Engineer: The target is glutaredoxin from the Asgard group, with this sequence: MHEDIVNFLEENGKASGHTIKVYALSTCGFCKRALQFLRDNTITFKFVYVDLLHPEIKDKVKNDLVKKYRERLAFPFIVLDEDKENQRVIVGFLQDEFEEILKKV

The starting minibinder is: GRELLERYLRAAEIYLSRASEREFERYIRMFAQGVPDSPEFGGLKGEIARARTPEDFVAALRRLSVPVAMFFLQQAQDTFFDEFEEILRGL

Computed backbone of the complex, before any changes:
């Protein structure tokens, strides 16, 4: 979702068994922690700073996330395995949760 | 000062009061995880982790010095973004 209107930044690393898309805010401490965790573990992921998008695109992304995933919008907003049977939305960042998810791969 | 802190505490309480039980538990775990490992925060991580209501969370922060409490509340502001700021503007 959104690849046609948003230039996601891709960080390539080792395959985790998941596709990982992070909607972040550039000023958000938990977002920084999430991205740093993925980098420290050399995990392939893509992300966007929603607060840095053009206003019309920003508003569309925010509304589409709430509508599609039925989650209250807070950051980081993380989509695992988008459009797959095992798709999971994670709002916020908990290191132990991600360690468990990545272990199961 | 203290007046600004109380506005931020009230905004956090309102924001968290709108959370489902599942959302509340997650936010509490996130904030507890975010407590630095330093002597001046001894016990705070556990206190936050045991919060069962927004009032419990706010009470934990209210016992901190103003600069320290504001550090955690500004993390909330940055995380919850538009809704947190709307609540603050209404106070």
């Amino acid at each position: 979702m959104h690849e046609d209107i948003v230039n996601f930044l891709e960080e390539n690393g080792k395959a985790s068994g998941h596709t990982i898309k992070v909607y972040a805010l550039s000023t958000c401490g938990f977002c920084k922690r999430a991205l740093q965790f993925l980098r420290d573990n050399t995990i392939t992921f893509k992300f966007v700073y929603v607060d840095l998008l053009h206003p019309e695109i920003k508003d569309k992304v925010k509304n589409d996330l709430v509508k599609k995933y039925r989650e209250r919008l807070a950051f980081p907003f993380i989509v695992l395995d988008e459009d797959k049977e095992n798709q999971r939305v994670i709002v916020g960042f908990l290191q132990d949760e991600f360690e468990e998810i990545l272990k199961k791969v | 000062g203290r007046e600004l802190l109380e506005r931020y505490l009230r905004a956090a309480e309102i924001y968290l009061s709108r959370a489902s039980e599942r959302e509340f538990e997650r936010y509490i775990r996130m904030f507890a995880q975010g407590v630095p490992d330093s002597p001046e925060f001894g016990g705070l991580k556990g206190e936050i982790a045991r919060a069962r209501t927004p009032e419990d969370f706010v009470a934990a922060l209210r016992r901190l010095s103003v600069p320290v409490a504001m550090f955690f509340l500004q993390q909330a502001q940055d995380t919850f973004f538009d809704e947190f700021e709307e609540i603050l503007r209404g106070l």

Analyst: All structures and binding outcomes here are computed, and none has been checked by experiment.

Engineer: The starting design is the reference for round one. What does changing the binder's aspartate 78 to glutamate do?

Analyst: Predicted binding is about the same. Asp78, in the binder's fifth helix, rests against the target's Thr27, while the longer Glu78 touches neighbouring Cys28 instead. One loop contact replaces another, and the reference stays.

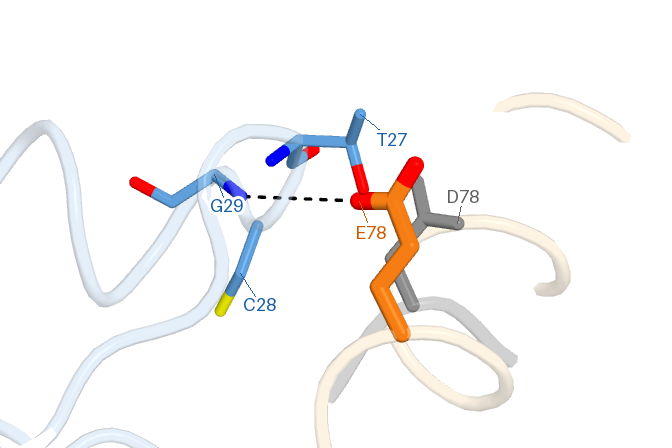
Aspartate 78 to glutamate near target Thr27 and Cys28, with the old side chain gray, the new one orange and target residues blue. Throughout, dashed lines are the polar contacts of just the one model drawn; the text goes by what most predictions agree on, which may be fewer bonds.

Engineer: What about phenylalanine 81 to valine, in a binder loop?

Analyst: Predicted affinity holds steady. Phe81 lies against the target's Leu25, whereas valine meets the target's Phe75, so a hydrophobic contact remains. Binder Tyr15 also loses its backbone hydrogen bond to target Arg72, at no evident cost.

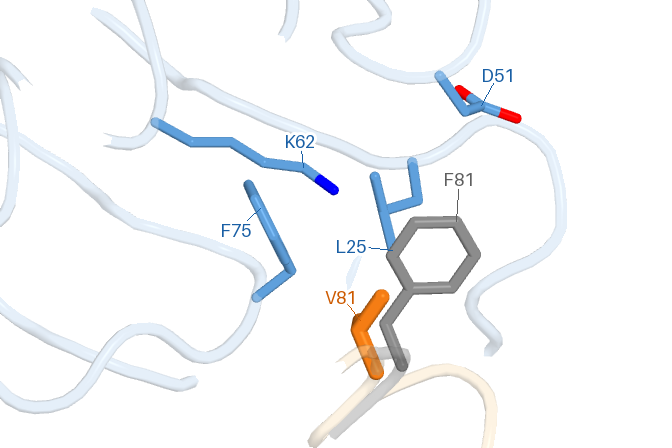
Phenylalanine 81 to valine, with target Leu25, Lys62 and Phe75.

Engineer: And threonine 79 to phenylalanine, in the fifth helix?

Analyst: That leaves predicted binding essentially unchanged. Thr79 touches target Phe30 and forms a backbone-to-backbone hydrogen bond with target Phe75. The new ring spreads across the target's Phe30, Ala74, Phe75, Val91 and Gly92, and binder Phe81 reaches target Lys62. However, the bond to Phe75 disappears, as does binder Tyr15's bond to target Arg72. The extra packing may only offset those losses.

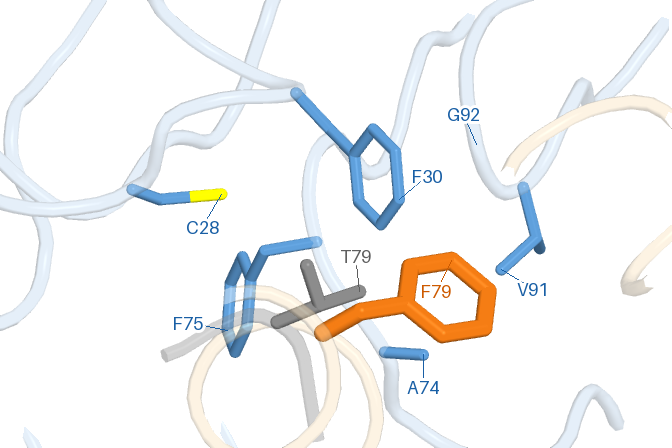
Threonine 79 to phenylalanine, with target Phe30, Ala74, Phe75, Val91 and Gly92.

Engineer: How does alanine 19 to glutamine fare?

Analyst: It is expected to make little difference. From its binder loop, Ala19 only grazes target Arg72, while glutamine hydrogen-bonds to it. Binder Met30 also picks up target Phe93, but binder Tyr15 loses its hold on Arg72. The arginine seems simply to change partners.

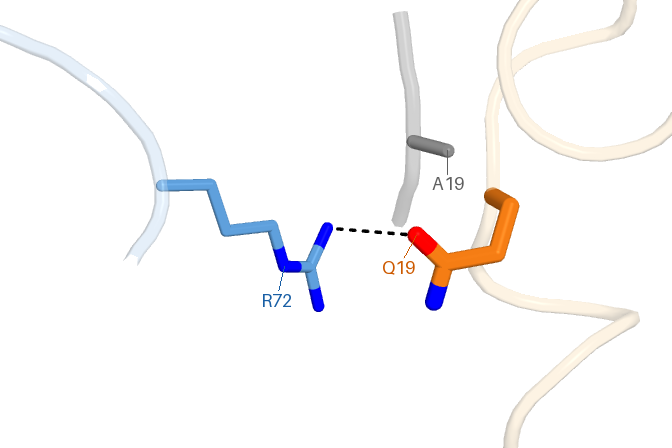
Alanine 19 to glutamine, beside target Arg72.

Engineer: In the binder's second helix, what happens with arginine 29 to phenylalanine?

Analyst: Predicted binding is weaker. Arg29 lies along the target's Leu94 and makes a salt bridge with its Asp96. Phenylalanine cannot pair with the acid and hardly reaches the leucine. Arginine probably suits this spot because it offers both a flexible hydrocarbon stem and a charged tip.

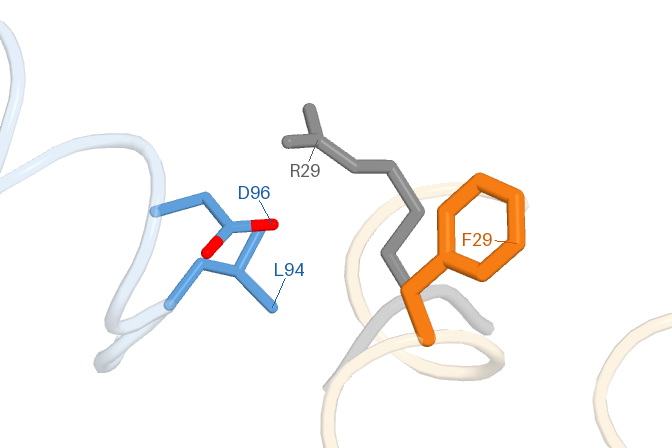
Arginine 29 to phenylalanine, with target Leu94 and Asp96.

Engineer: A turn earlier in that helix, what about arginine 26 to methionine?

Analyst: Predicted affinity falls sharply. Arg26 donates a hydrogen bond to the backbone of Val91, in a target strand, and forms a salt bridge with target Glu97. Methionine is long but can do neither, and the binder can no longer be placed reliably on the target.

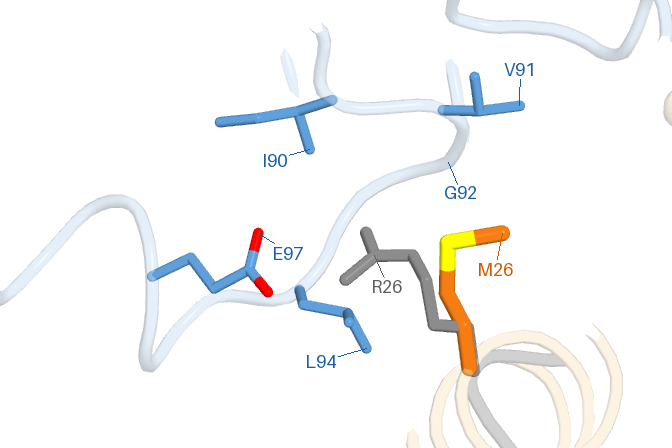
Arginine 26 to methionine, with target Val91, Leu94 and Glu97.

Engineer: And arginine 26 to alanine?

Analyst: Predicted binding is again much weaker, with no dependable arrangement of the complex. Alanine also lacks the means to bond with target Val91 and Glu97. Since long and short nonpolar replacements both do badly, the charged, hydrogen-bonding end of arginine is probably what matters. The starting design remains the reference.

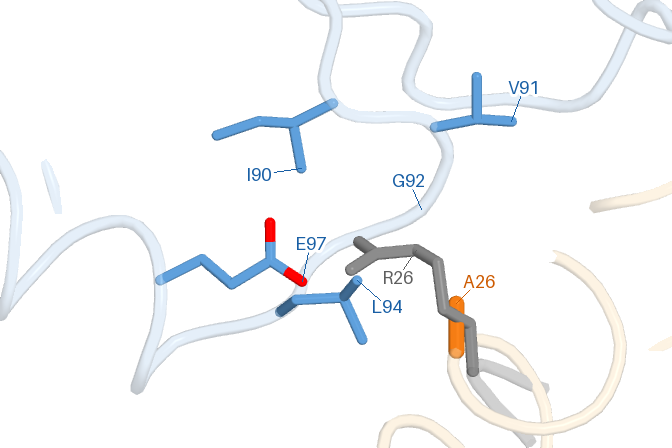
Arginine 26 to alanine, with target Val91, Leu94 and Glu97.

Engineer: What does tyrosine 15 to glutamate do in the first helix?

Analyst: The substitution is expected to hurt. Binder Tyr15 rests against target Arg72 and shares a backbone hydrogen bond with it. An acid might seem a natural partner for arginine, but the modelled complex becomes too uncertain to show contacts, so the cause is unclear.

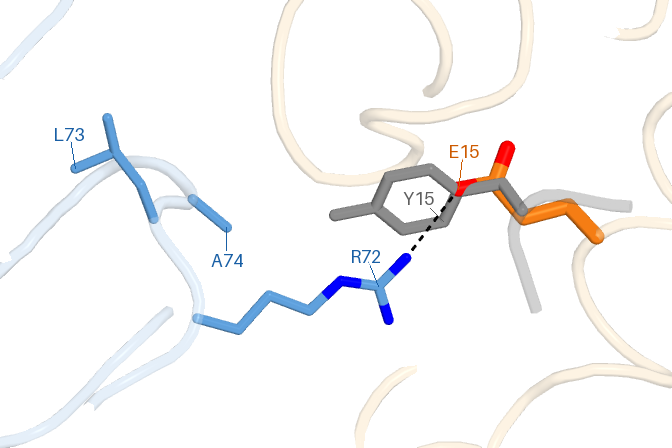
Tyrosine 15 to glutamate, with target Arg72, Leu73 and Ala74.

Engineer: How about tyrosine 15 to serine?

Analyst: Predicted affinity is roughly level with the reference. Serine keeps the backbone hydrogen bond to target Arg72 without the ring's packing. Binder Phe80 now leans on that arginine, perhaps compensating, while binder Thr79 loses contact with target Phe30. A ring at position 15 appears dispensable here.

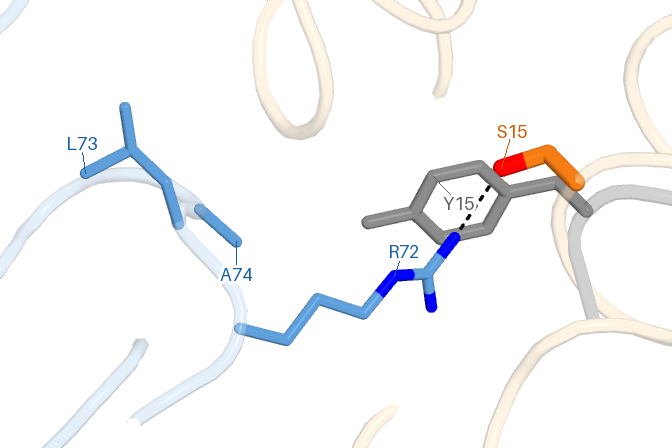
Tyrosine 15 to serine, with target Arg72, Leu73 and Ala74.

Engineer: What comes of glutamate 23 to aspartate, in the second helix?

Analyst: There is no real shift in predicted binding. Glu23 makes a salt bridge with target Arg72 but also sits near the like-charged target Glu71. The shorter aspartate has no consistent partner, so an attraction and a repulsion may be lost together. Elsewhere, binder Phe81 gains contact with target Lys62.

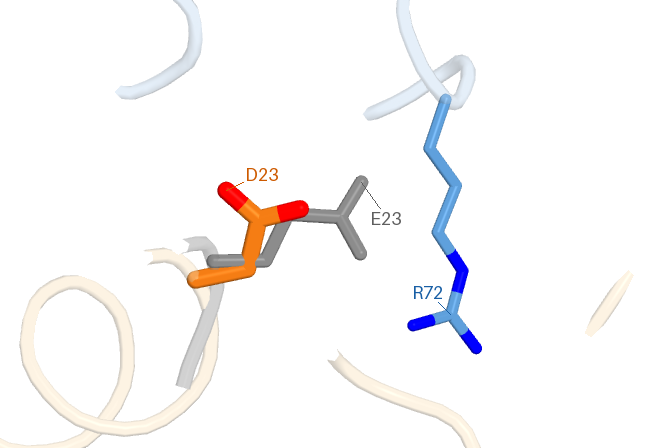
Glutamate 23 to aspartate, near target Arg72.

Engineer: And aspartate 78 to histidine?

Analyst: Predicted affinity barely moves. Histidine keeps the aspartate's contact with target Thr27 and adds target Cys28. Covering more of this loop is apparently not enough, and the reference is unchanged.

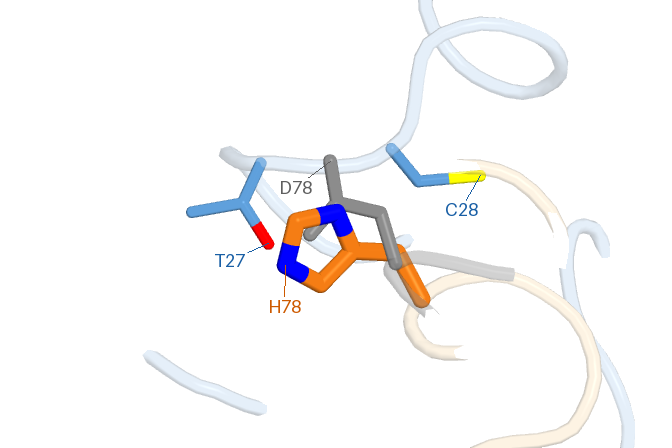
Aspartate 78 to histidine, with target Thr27 and Cys28.

Engineer: What about phenylalanine 81 to histidine?

Analyst: Predicted binding is stronger. Histidine retains the contact with target Leu25, adds target Phe75 and hydrogen-bonds to target Lys62. Valine also reached Phe75 without a gain, so the benefit plausibly comes from a ring that spans both hydrophobic residues while offering a nitrogen to the lysine. This design becomes the reference.

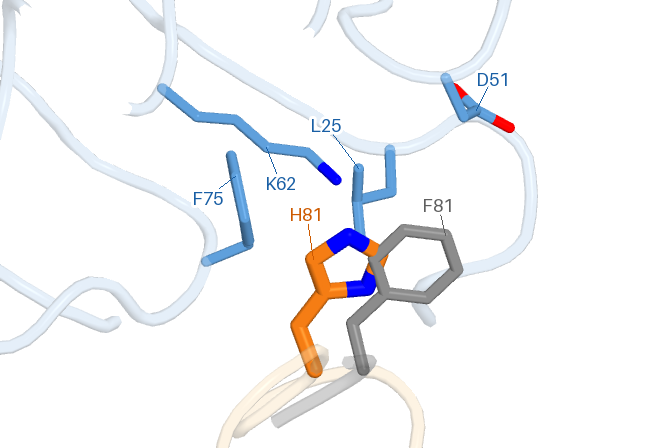
Phenylalanine 81 to histidine, with target Leu25, Lys62 and Phe75.

Engineer: With His81 in place, what does phenylalanine 31 to tyrosine do?

Analyst: Predicted affinity is lower. Phe31, in the binder's second helix, sits against the target's Phe30, whereas tyrosine only brushes it. The added hydroxyl may be hard to accommodate, displacing the ring from its aromatic partner.

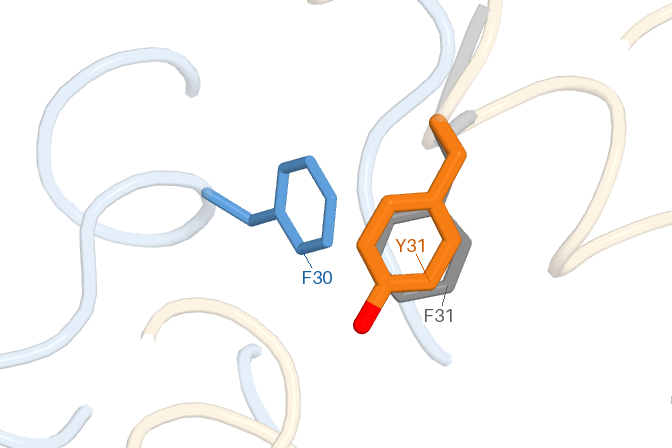
Phenylalanine 31 to tyrosine, beside target Phe30.

Engineer: And tyrosine 15 to phenylalanine?

Analyst: It gives weaker predicted binding. In the current reference, Tyr15 simply rests on target Arg72, and phenylalanine keeps that contact while adding a backbone hydrogen bond. Binder Gly34 gains a backbone hydrogen bond to target Arg33, binder Asp78 meets target Thr27, and binder Phe80 meets target Ala74. Binder Glu23 also escapes the like charge of target Glu71. Against all this, binder His81 loses its hydrogen bond to target Lys62. That loss may outweigh the gains, though the contacts don't settle it.

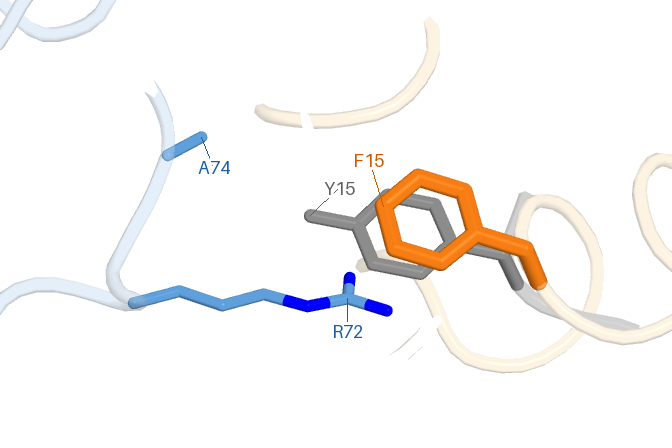
Tyrosine 15 to phenylalanine, with target Arg72 and Ala74.

Engineer: How does phenylalanine 31 to leucine compare?

Analyst: Predicted affinity falls. Leucine makes only glancing contact with target Phe30, and binder Met30 slips off target Leu94. Taken with the tyrosine result, this suggests that phenylalanine's particular shape matters, beyond being hydrophobic or aromatic. The reference keeps Phe31.

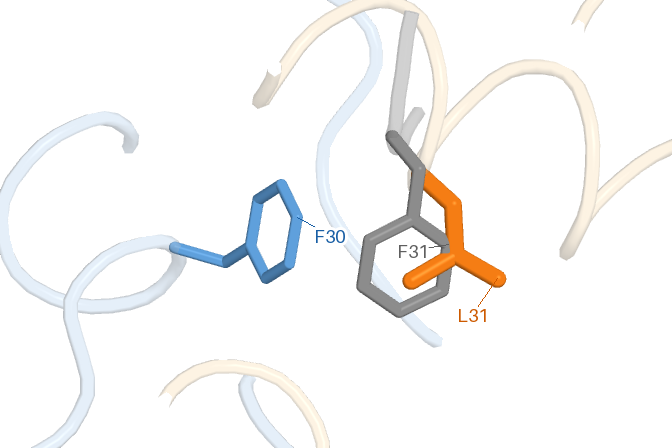
Phenylalanine 31 to leucine, beside target Phe30.

Engineer: What about aspartate 78 to valine?

Analyst: This substitution is expected to help, and it is carried forward. In the reference, Asp78 touches target Cys28, and valine does the same, while binder Arg26 loses a contact with target Leu94. The contacts alone don't explain the gain. A compact nonpolar group may suit the cysteine better than an acid does. That fits the neutral results for polar glutamate and histidine, although those rounds lacked His81.

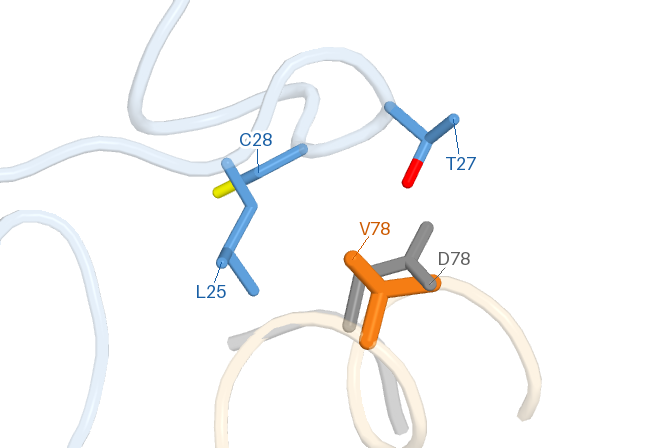
Aspartate 78 to valine, with target Leu25, Thr27 and Cys28.

Engineer: Which design comes out best overall?

Analyst: The one combining phenylalanine 81 to histidine with aspartate 78 to valine. Its predicted binding is much stronger than the starting design's, and its interface is modelled with confidence. Its sequence is: GRELLERYLRAAEIYLSRASEREFERYIRMFAQGVPDSPEFGGLKGEIARARTPEDFVAALRRLSVPVAMFFLQQAQVTFHDEFEEILRGL

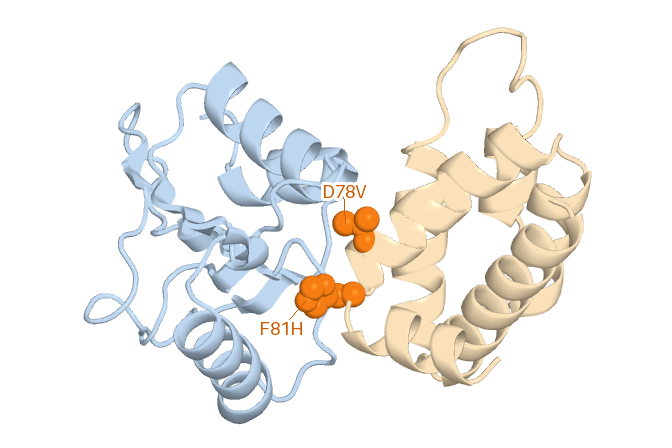
The whole final complex, with the target pale blue, the binder pale orange and the side chains that differ from the start as orange spheres.

Engineer: So what does this target want from a binder?

Analyst: The predictions favor arginines in the binder's second helix: above all Arg26, for the target's Val91 backbone and Glu97, and also Arg29, for its Leu94 and Asp96. They favor phenylalanine at binder position 31 against target Phe30. At position 81 they favor histidine, which combines packing with a hydrogen bond to target Lys62, and at 78, small nonpolar valine beside target Cys28.

Other binder residues support the modelled interface, though no round changes them. Met30 covers target Phe30, Gly92 and Leu94, and Gln33 bonds to the backbone of target Phe93 and Gln95. Asp82 and Glu83 pair with target Lys62 and Arg72, respectively.

Binder positions 19, 23 and 79 tolerate the substitutions tried, and position 15 accepts serine. The predictions argue against glutamate or phenylalanine at 15, nonpolar replacements for either arginine, and tyrosine or leucine at 31. They also give little reason to add contacts for their own sake, especially where that costs an existing hydrogen bond.